Side-chain swaps in a minibinder against a transglycosylase SLT domain

How does a small protein cover a surface where oily side chains sit among polar and charged ones? Burying hydrocarbon is favorable, but a polar group stripped of its water needs a new partner. That is the problem at this site on a transglycosylase SLT domain protein from Alphaproteobacteria, which a 70-residue minibinder meets with two helices.

Target sequence: MPAALIHKVIQRESGYNPAARNGPYYGLMQILPGTAHTMGYSGPARGLLDAGTNLTYGVKYLRGAWLLSHGNYDTAIMWYAKGYYYEARRRGMLDQVGMR

Starting binder: ESEIAFLNLKDLSPSHIRRIASILISRLHRLQKAGEEDSRSEIEEIKAALDKVFERLAEFIDSGGFSDDQ

The two are predicted to dock like this:
């Protein structure tokens, strides 16, 4: 997964502001606490305002979107923003994207 | 800042990589808020260092990393 994709998402979601909040979305990569939990996070939602924590689980989630995108940046960004559980399930890829 | 360019990220633990990322992100955000014109070369250096950090973080995720407890 290219570092350039991660930069694009961070710029789009928070403008590199680790303290960003918009509705239910938290931090650097604007991740939902439920999504972070699915990716393995066990801490409180406010812990997602730590840049390192947010990156860990945000990048895991973005990796799944990247797998579904077949190397297309705009498609990966779309899946990251939209959510991809049902698409991954439709493709039989839930294990590959780290969802159960 | 120029020290970041010389870091050997291959030997660093996942928790150390995350800490470096936090420091770099915080500094980048502060520089952008202060005005990019005065700090353009430093901003680009930090983004280049973040490229290396992001590549290493993605490798840890793909390999399962050092430890789940991190």

All structures and binding effects described here are predicted by computation, and none is measured in a laboratory. Each mutant is built on and compared with the reference, the best design so far.

1. Q: What does R18S/F54Y/L57W/I61E do to the starting binder? A: The mutant is predicted to bind far more weakly. On helix 1, Ser18 adds a hydrogen bond to target Thr56. On helix 2, Tyr54 keeps the phenylalanine's packing and bonds to target Tyr16. However, Trp57 and Glu61 both lose target Val59, and Glu61 also leaves target Lys60. Lost nonpolar packing may outweigh the new bonds.

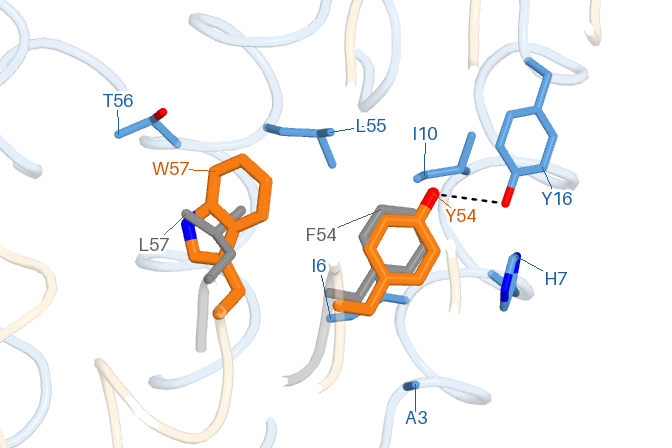
F54Y and L57W, with old side chains gray, new ones orange, and target residues including Tyr16, Leu55 and Thr56 blue. In every panel, a dashed line is a polar contact in that particular model; the text goes by what most predictions agree on, which may be fewer bonds.

2. Q: How does S22D/L28V/L50P/I61L fare? A: Predicted binding is far worse, and no reliable bound arrangement emerges. In the reference, binder Ser22 hydrogen-bonds to the backbone of target Gly52, and binder Leu50 rests on target His7. Proline could disrupt helix 2, and aspartate may suit that backbone poorly, but neither swap is tested alone.

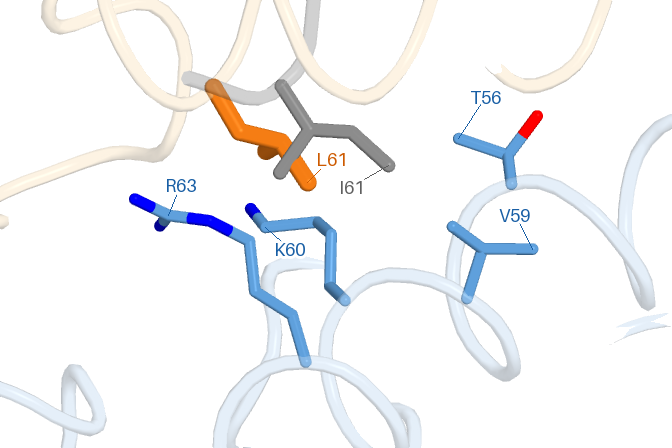
I61L beside target Thr56, Val59, Lys60 and Arg63.

3. Q: What happens with R18Q/H29Y/D51S/A58V? A: This mutant is predicted to bind better and becomes the reference. Gln18 stays against target Gly52 and hydrogen-bonds to target Thr56, where arginine only packed. Tyr29 lays a larger ring on the same target loop residues, Tyr16, Asn17 and Pro18. Ser51 keeps the aspartate's bond to target His7 without its charge, while Val58 only grazes the target. Better polar pairing and fuller packing may both contribute.

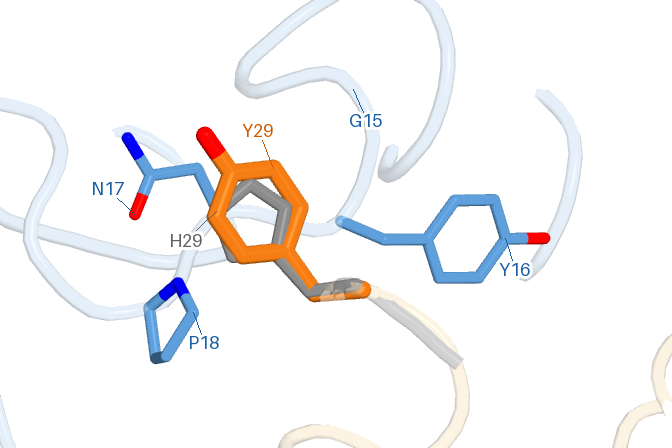
H29Y with target Gly15, Tyr16, Asn17 and Pro18.

4. Q: What is the effect of Q18M/L50I/I61L/D62S? A: It is predicted to bind worse. Met18 lacks the glutamine's hydrogen bond to target Thr56, and Ser62 gives up the aspartate's salt bridge to target Arg63. Ile50 and Leu61 retain the old contacts, but binder Ile25 slips from target Tyr16, Pro18 and Ala51 onto Leu55. The missing polar links and shifted packing are plausible costs.

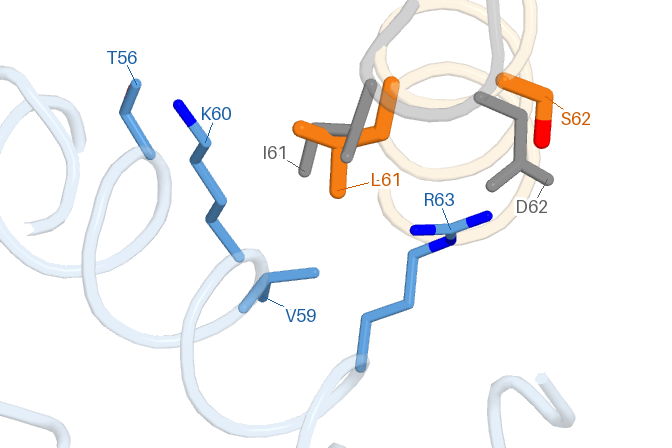
I61L and D62S near target Val59, Lys60 and Arg63.

5. Q: Where does I25Q/Q32L/L50Y/D62Q lead? A: To much weaker predicted binding. Gln25 bonds to the backbone of target Tyr16, but places a polar amide against target Pro18, Leu28 and Ala51, where isoleucine offered hydrocarbon. Gln62 touches target Arg63 without a salt bridge. Added packing from Leu32 and Tyr50 apparently cannot offset these changes.

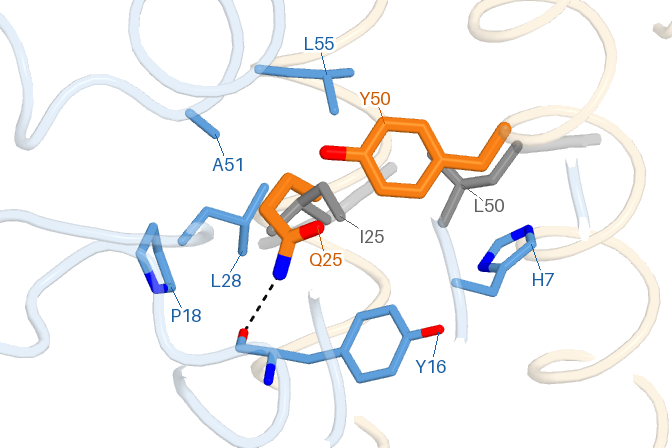
I25Q and L50Y among target His7, Tyr16, Pro18, Leu28, Ala51 and Leu55.

6. Q: How does Y29M/F54N/I61L/D62E compare with the reference? A: It is predicted to bind far worse, with a placement too uncertain to read contacts from. The reference's Phe54 nestles among target Ala3, Ile6, His7, Ile10 and Leu55, a largely nonpolar patch that small, polar asparagine probably fills badly. The binder also loses its Tyr29 ring, so the blame cannot be assigned.

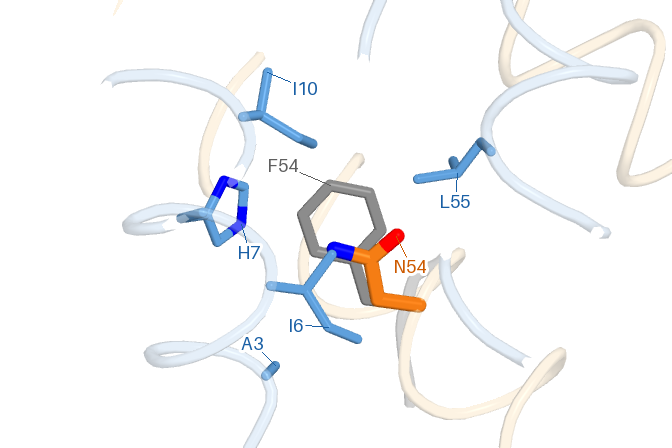
F54N with target Ala3, Ile6, His7, Ile10 and Leu55.

7. Q: What comes of I25V/Y29F/Q32R/S51N? A: The mutant is predicted to bind more weakly. Val25, a carbon smaller than isoleucine, keeps target Leu28 and Ala51 but no longer reaches Tyr16 or Pro18. Binder Lys47 also loses its backbone bond to target His7 and its contact with Tyr16. Phe29 and Asn51 preserve existing contacts and Arg32 bonds to target Gln11, so thinner packing around the target loop is a reasonable suspect.

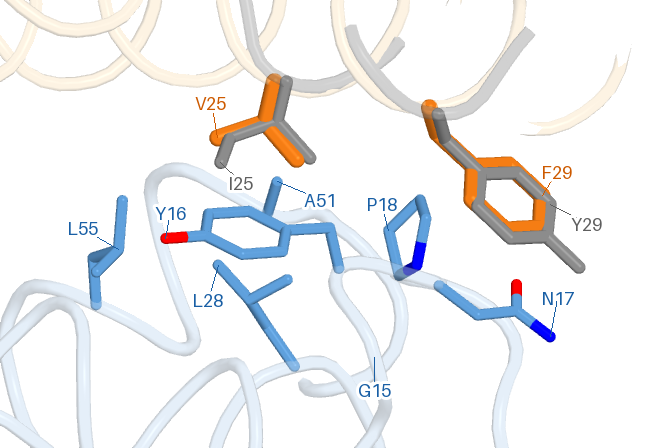
I25V and Y29F beside target Tyr16, Asn17, Pro18, Leu28 and Ala51.

8. Q: What about L50Y/L57Y/D62R/D68M? A: Binding is predicted to be much weaker, and the complex cannot be modelled with confidence. Arg62 puts a positive charge where aspartate paired with target Arg63, inviting repulsion. Tyrosines may also crowd the spots where binder Leu50 meets target His7 and binder Leu57 meets target Leu55, Thr56 and Val59. The replaced loop residue, Asp68, has no lasting contact.

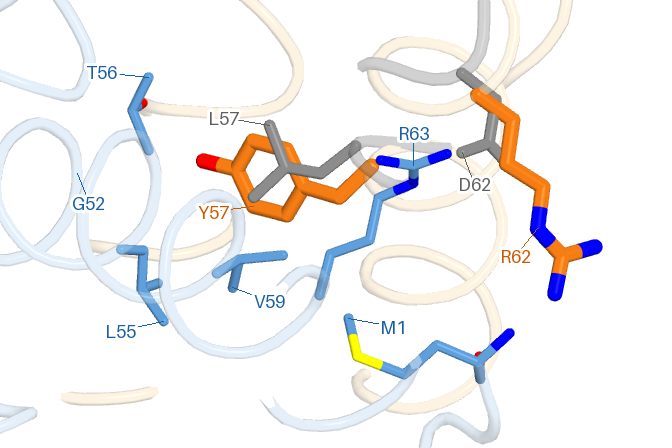
L57Y and D62R near target Leu55, Thr56, Val59 and Arg63.

9. Q: How does the binder respond to K47L/L50T/D62W/F66E? A: It is predicted to bind worse. Leu47 only brushes target His7 and Tyr16, against which lysine's long chain lay, although Thr50 keeps its contact with His7. Trp62 trades the salt bridge for packing on target Met1 and Arg63, and Glu66, in a binder loop, loses the phenylalanine's contact with target Thr56. Extra bulk seems not to repay these losses.

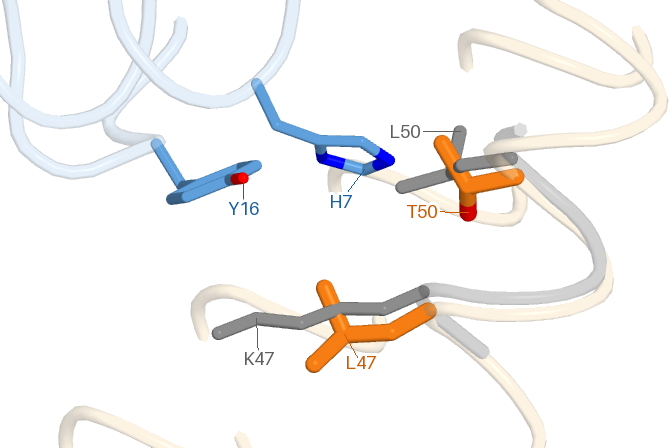
K47L and L50T with target His7 and Tyr16.

10. Q: What does Q18N/S51A/I61R/F66Y change? A: Predicted binding weakens. The shorter Asn18 misses the hydrogen bond to target Thr56, and binder Ala51 has no hydroxyl to offer target His7. Arg61 leaves target Val59 and brings a like charge close to target Arg63. Tyr66 makes no stable contact, and binder Ser22 loses its bond to target Gly52. Lost hydrogen bonds and repulsion could each matter.

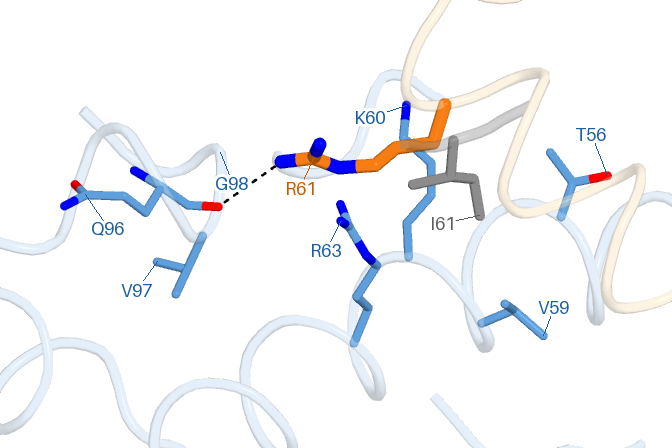
I61R beside target Thr56, Val59, Lys60 and Arg63.

11. Q: How does I25R/L28V/Y29F/D62S turn out? A: This mutant is predicted to bind far more weakly and yields no trustworthy docked structure. Arginine would put a long, charged side chain where binder Ile25 fits among target Tyr16, Pro18, Leu28 and Ala51. That likely mismatch comes with removal of the acidic partner for target Arg63.

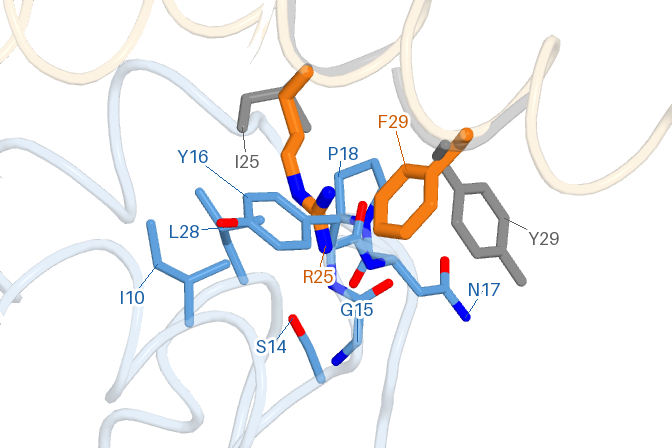
I25R and Y29F overlaid on the reference's pose, with target Tyr16, Asn17, Pro18 and Leu28.

12. Q: What follows from D38E/E55D/G65Q/F66L? A: The mutant is predicted to bind more tightly and takes over as the reference. In the binder loop, Leu66 lies against target Lys60, whereas phenylalanine touched target Thr56. Leucine may suit the hydrocarbon stem of that lysine. Glu38 and Gln65 make no persistent contact and Asp55 only skims target Ala3, so the contacts do not clearly explain the gain.

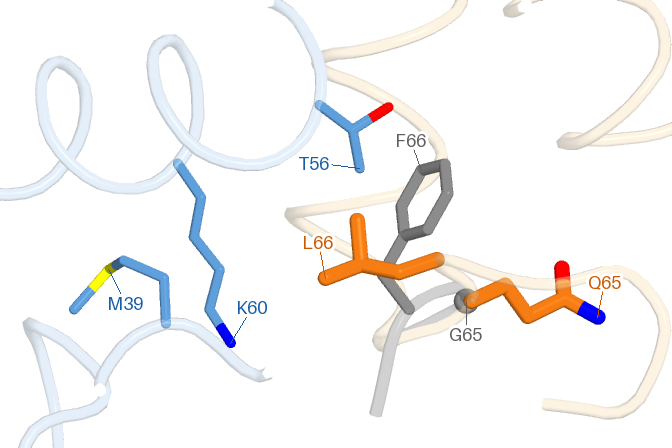
F66L and G65Q with target Met39, Thr56 and Lys60.

13. Q: What is the result of F6K/L9V/L28A/K47F? A: It is predicted to bind about equally well, and the reference stays. Binder loop positions 6 and 9 have no regular target partners before or after. Ala28 drops the leucine's contact with target Tyr16, while Phe47 covers target His7 and Tyr16 without the lysine's backbone bond. Either those losses are minor or the new ring compensates.

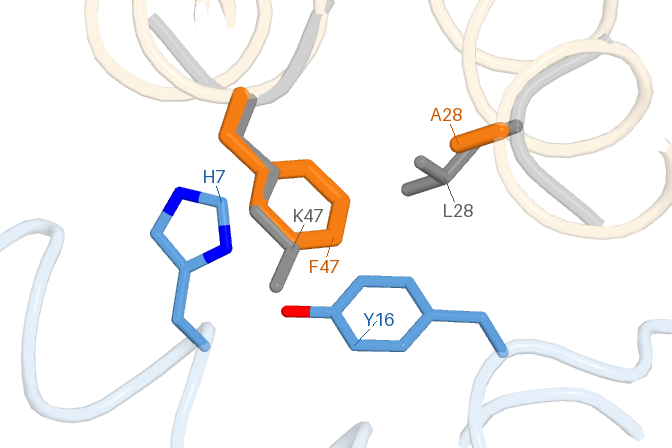
K47F and L28A near target His7 and Tyr16.

14. Q: How does A21L/L28A/F54V/L66F perform? A: It is predicted to bind worse. Val54 touches only target Ile6, giving up Ala3, His7, Ile10 and Leu55, which suggests that this patch needs size as well as oiliness. Leu21 gains packing on target Leu55, but Ala28 leaves target Tyr16 and Phe66 returns from target Lys60 to Thr56, so valine may not be solely responsible.

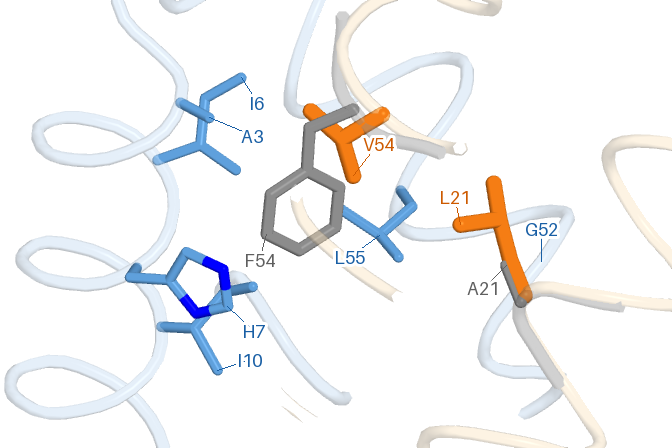
F54V and A21L among target Ala3, Ile6, His7, Ile10 and Leu55.

15. Q: What happens with S22N/K47S/F54Q/D55N? A: Weaker binding is predicted. Asn22 hydrogen-bonds to target Asp50 and the backbone of Ala51 and Gly52, and Gln54 bonds to target His7. Yet Gln54 loses target Ala3, Ile10 and Leu55, Ser47 sheds the lysine's packing, and binder Ile25 leaves target Tyr16 and Pro18. Asn55 stays peripheral. The new hydrogen bonds appear not to replace the lost nonpolar contact.

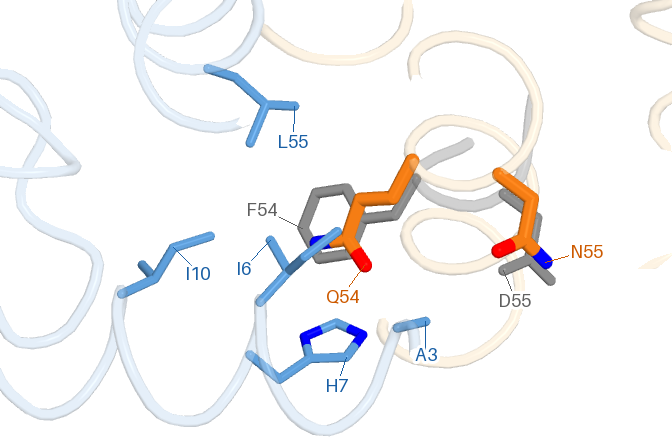
F54Q and D55N beside target Ala3, Ile6, His7, Ile10 and Leu55.

16. Q: What does E3N/S13P/L28A/S41K do? A: Predicted binding is essentially unchanged, so the swaps are not kept. Binder positions 3, 13 and 41 form no lasting target contact in either version. Ala28 again gives up target Tyr16, this time without a new ring at binder position 47, which suggests that the binder's Leu28 contributes little.

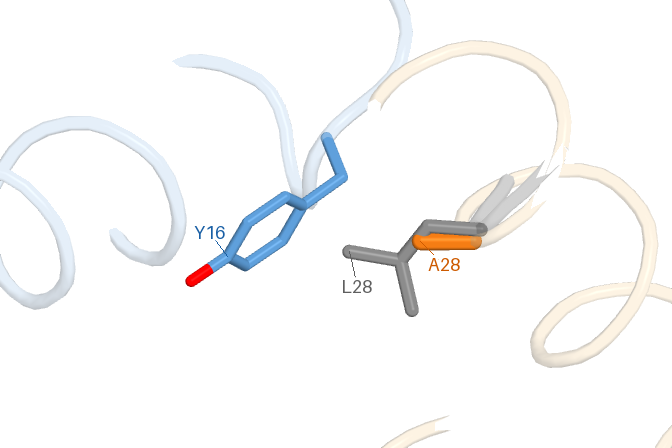
L28A with target Tyr16.

The best design overall is mutant 12, which carries R18Q/H29Y/D51S/A58V together with D38E/E55D/G65Q/F66L. It is predicted to bind better than the starting binder, and its interface is modelled with confidence.

Final binder: ESEIAFLNLKDLSPSHIQRIASILISRLYRLQKAGEEESRSEIEEIKAALSKVFDRLVEFIDSGQLSDDQ

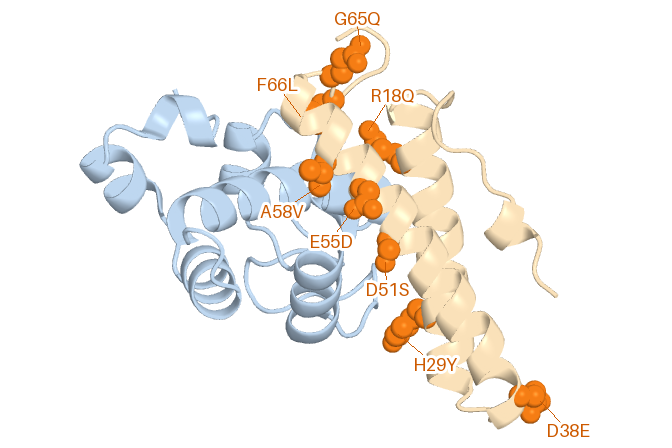
The whole final complex, with the target pale blue, the binder pale orange, and side chains that differ from the start as orange spheres.

What does this target want from a binder? The predictions favor a well-filled nonpolar center. On helix 2, that means a large hydrophobic ring, Phe54, against target Ile6, Ile10 and their neighbors, with aliphatic Leu57 and Ile61 over target Val59. On helix 1, Ile25 spans target Tyr16, Pro18, Leu28 and Ala51, while aromatic Tyr29 covers the target loop and bonds to its Asn17.

Around that center, the favored design has well-matched polar partners: Gln18 for target Thr56, Ser22 for the backbone of target Gly52, Ser51 for target His7, and acidic Asp62 for target Arg63. A long or aromatic side chain at binder position 47 covers target His7 and Tyr16, and Leu66 meets target Lys60. Binder Leu28 looks dispensable.

Because the swaps come in groups, advice on single positions remains an inference. Still, the predictions disfavor mutants that shrink binder positions 25 or 54 or make them polar, put bulky rings at 57, remove Asp62, bring positive charge near target Arg63, or place proline within helix 2. Extra hydrogen bonds are not expected to rescue a design that gives up its central packing.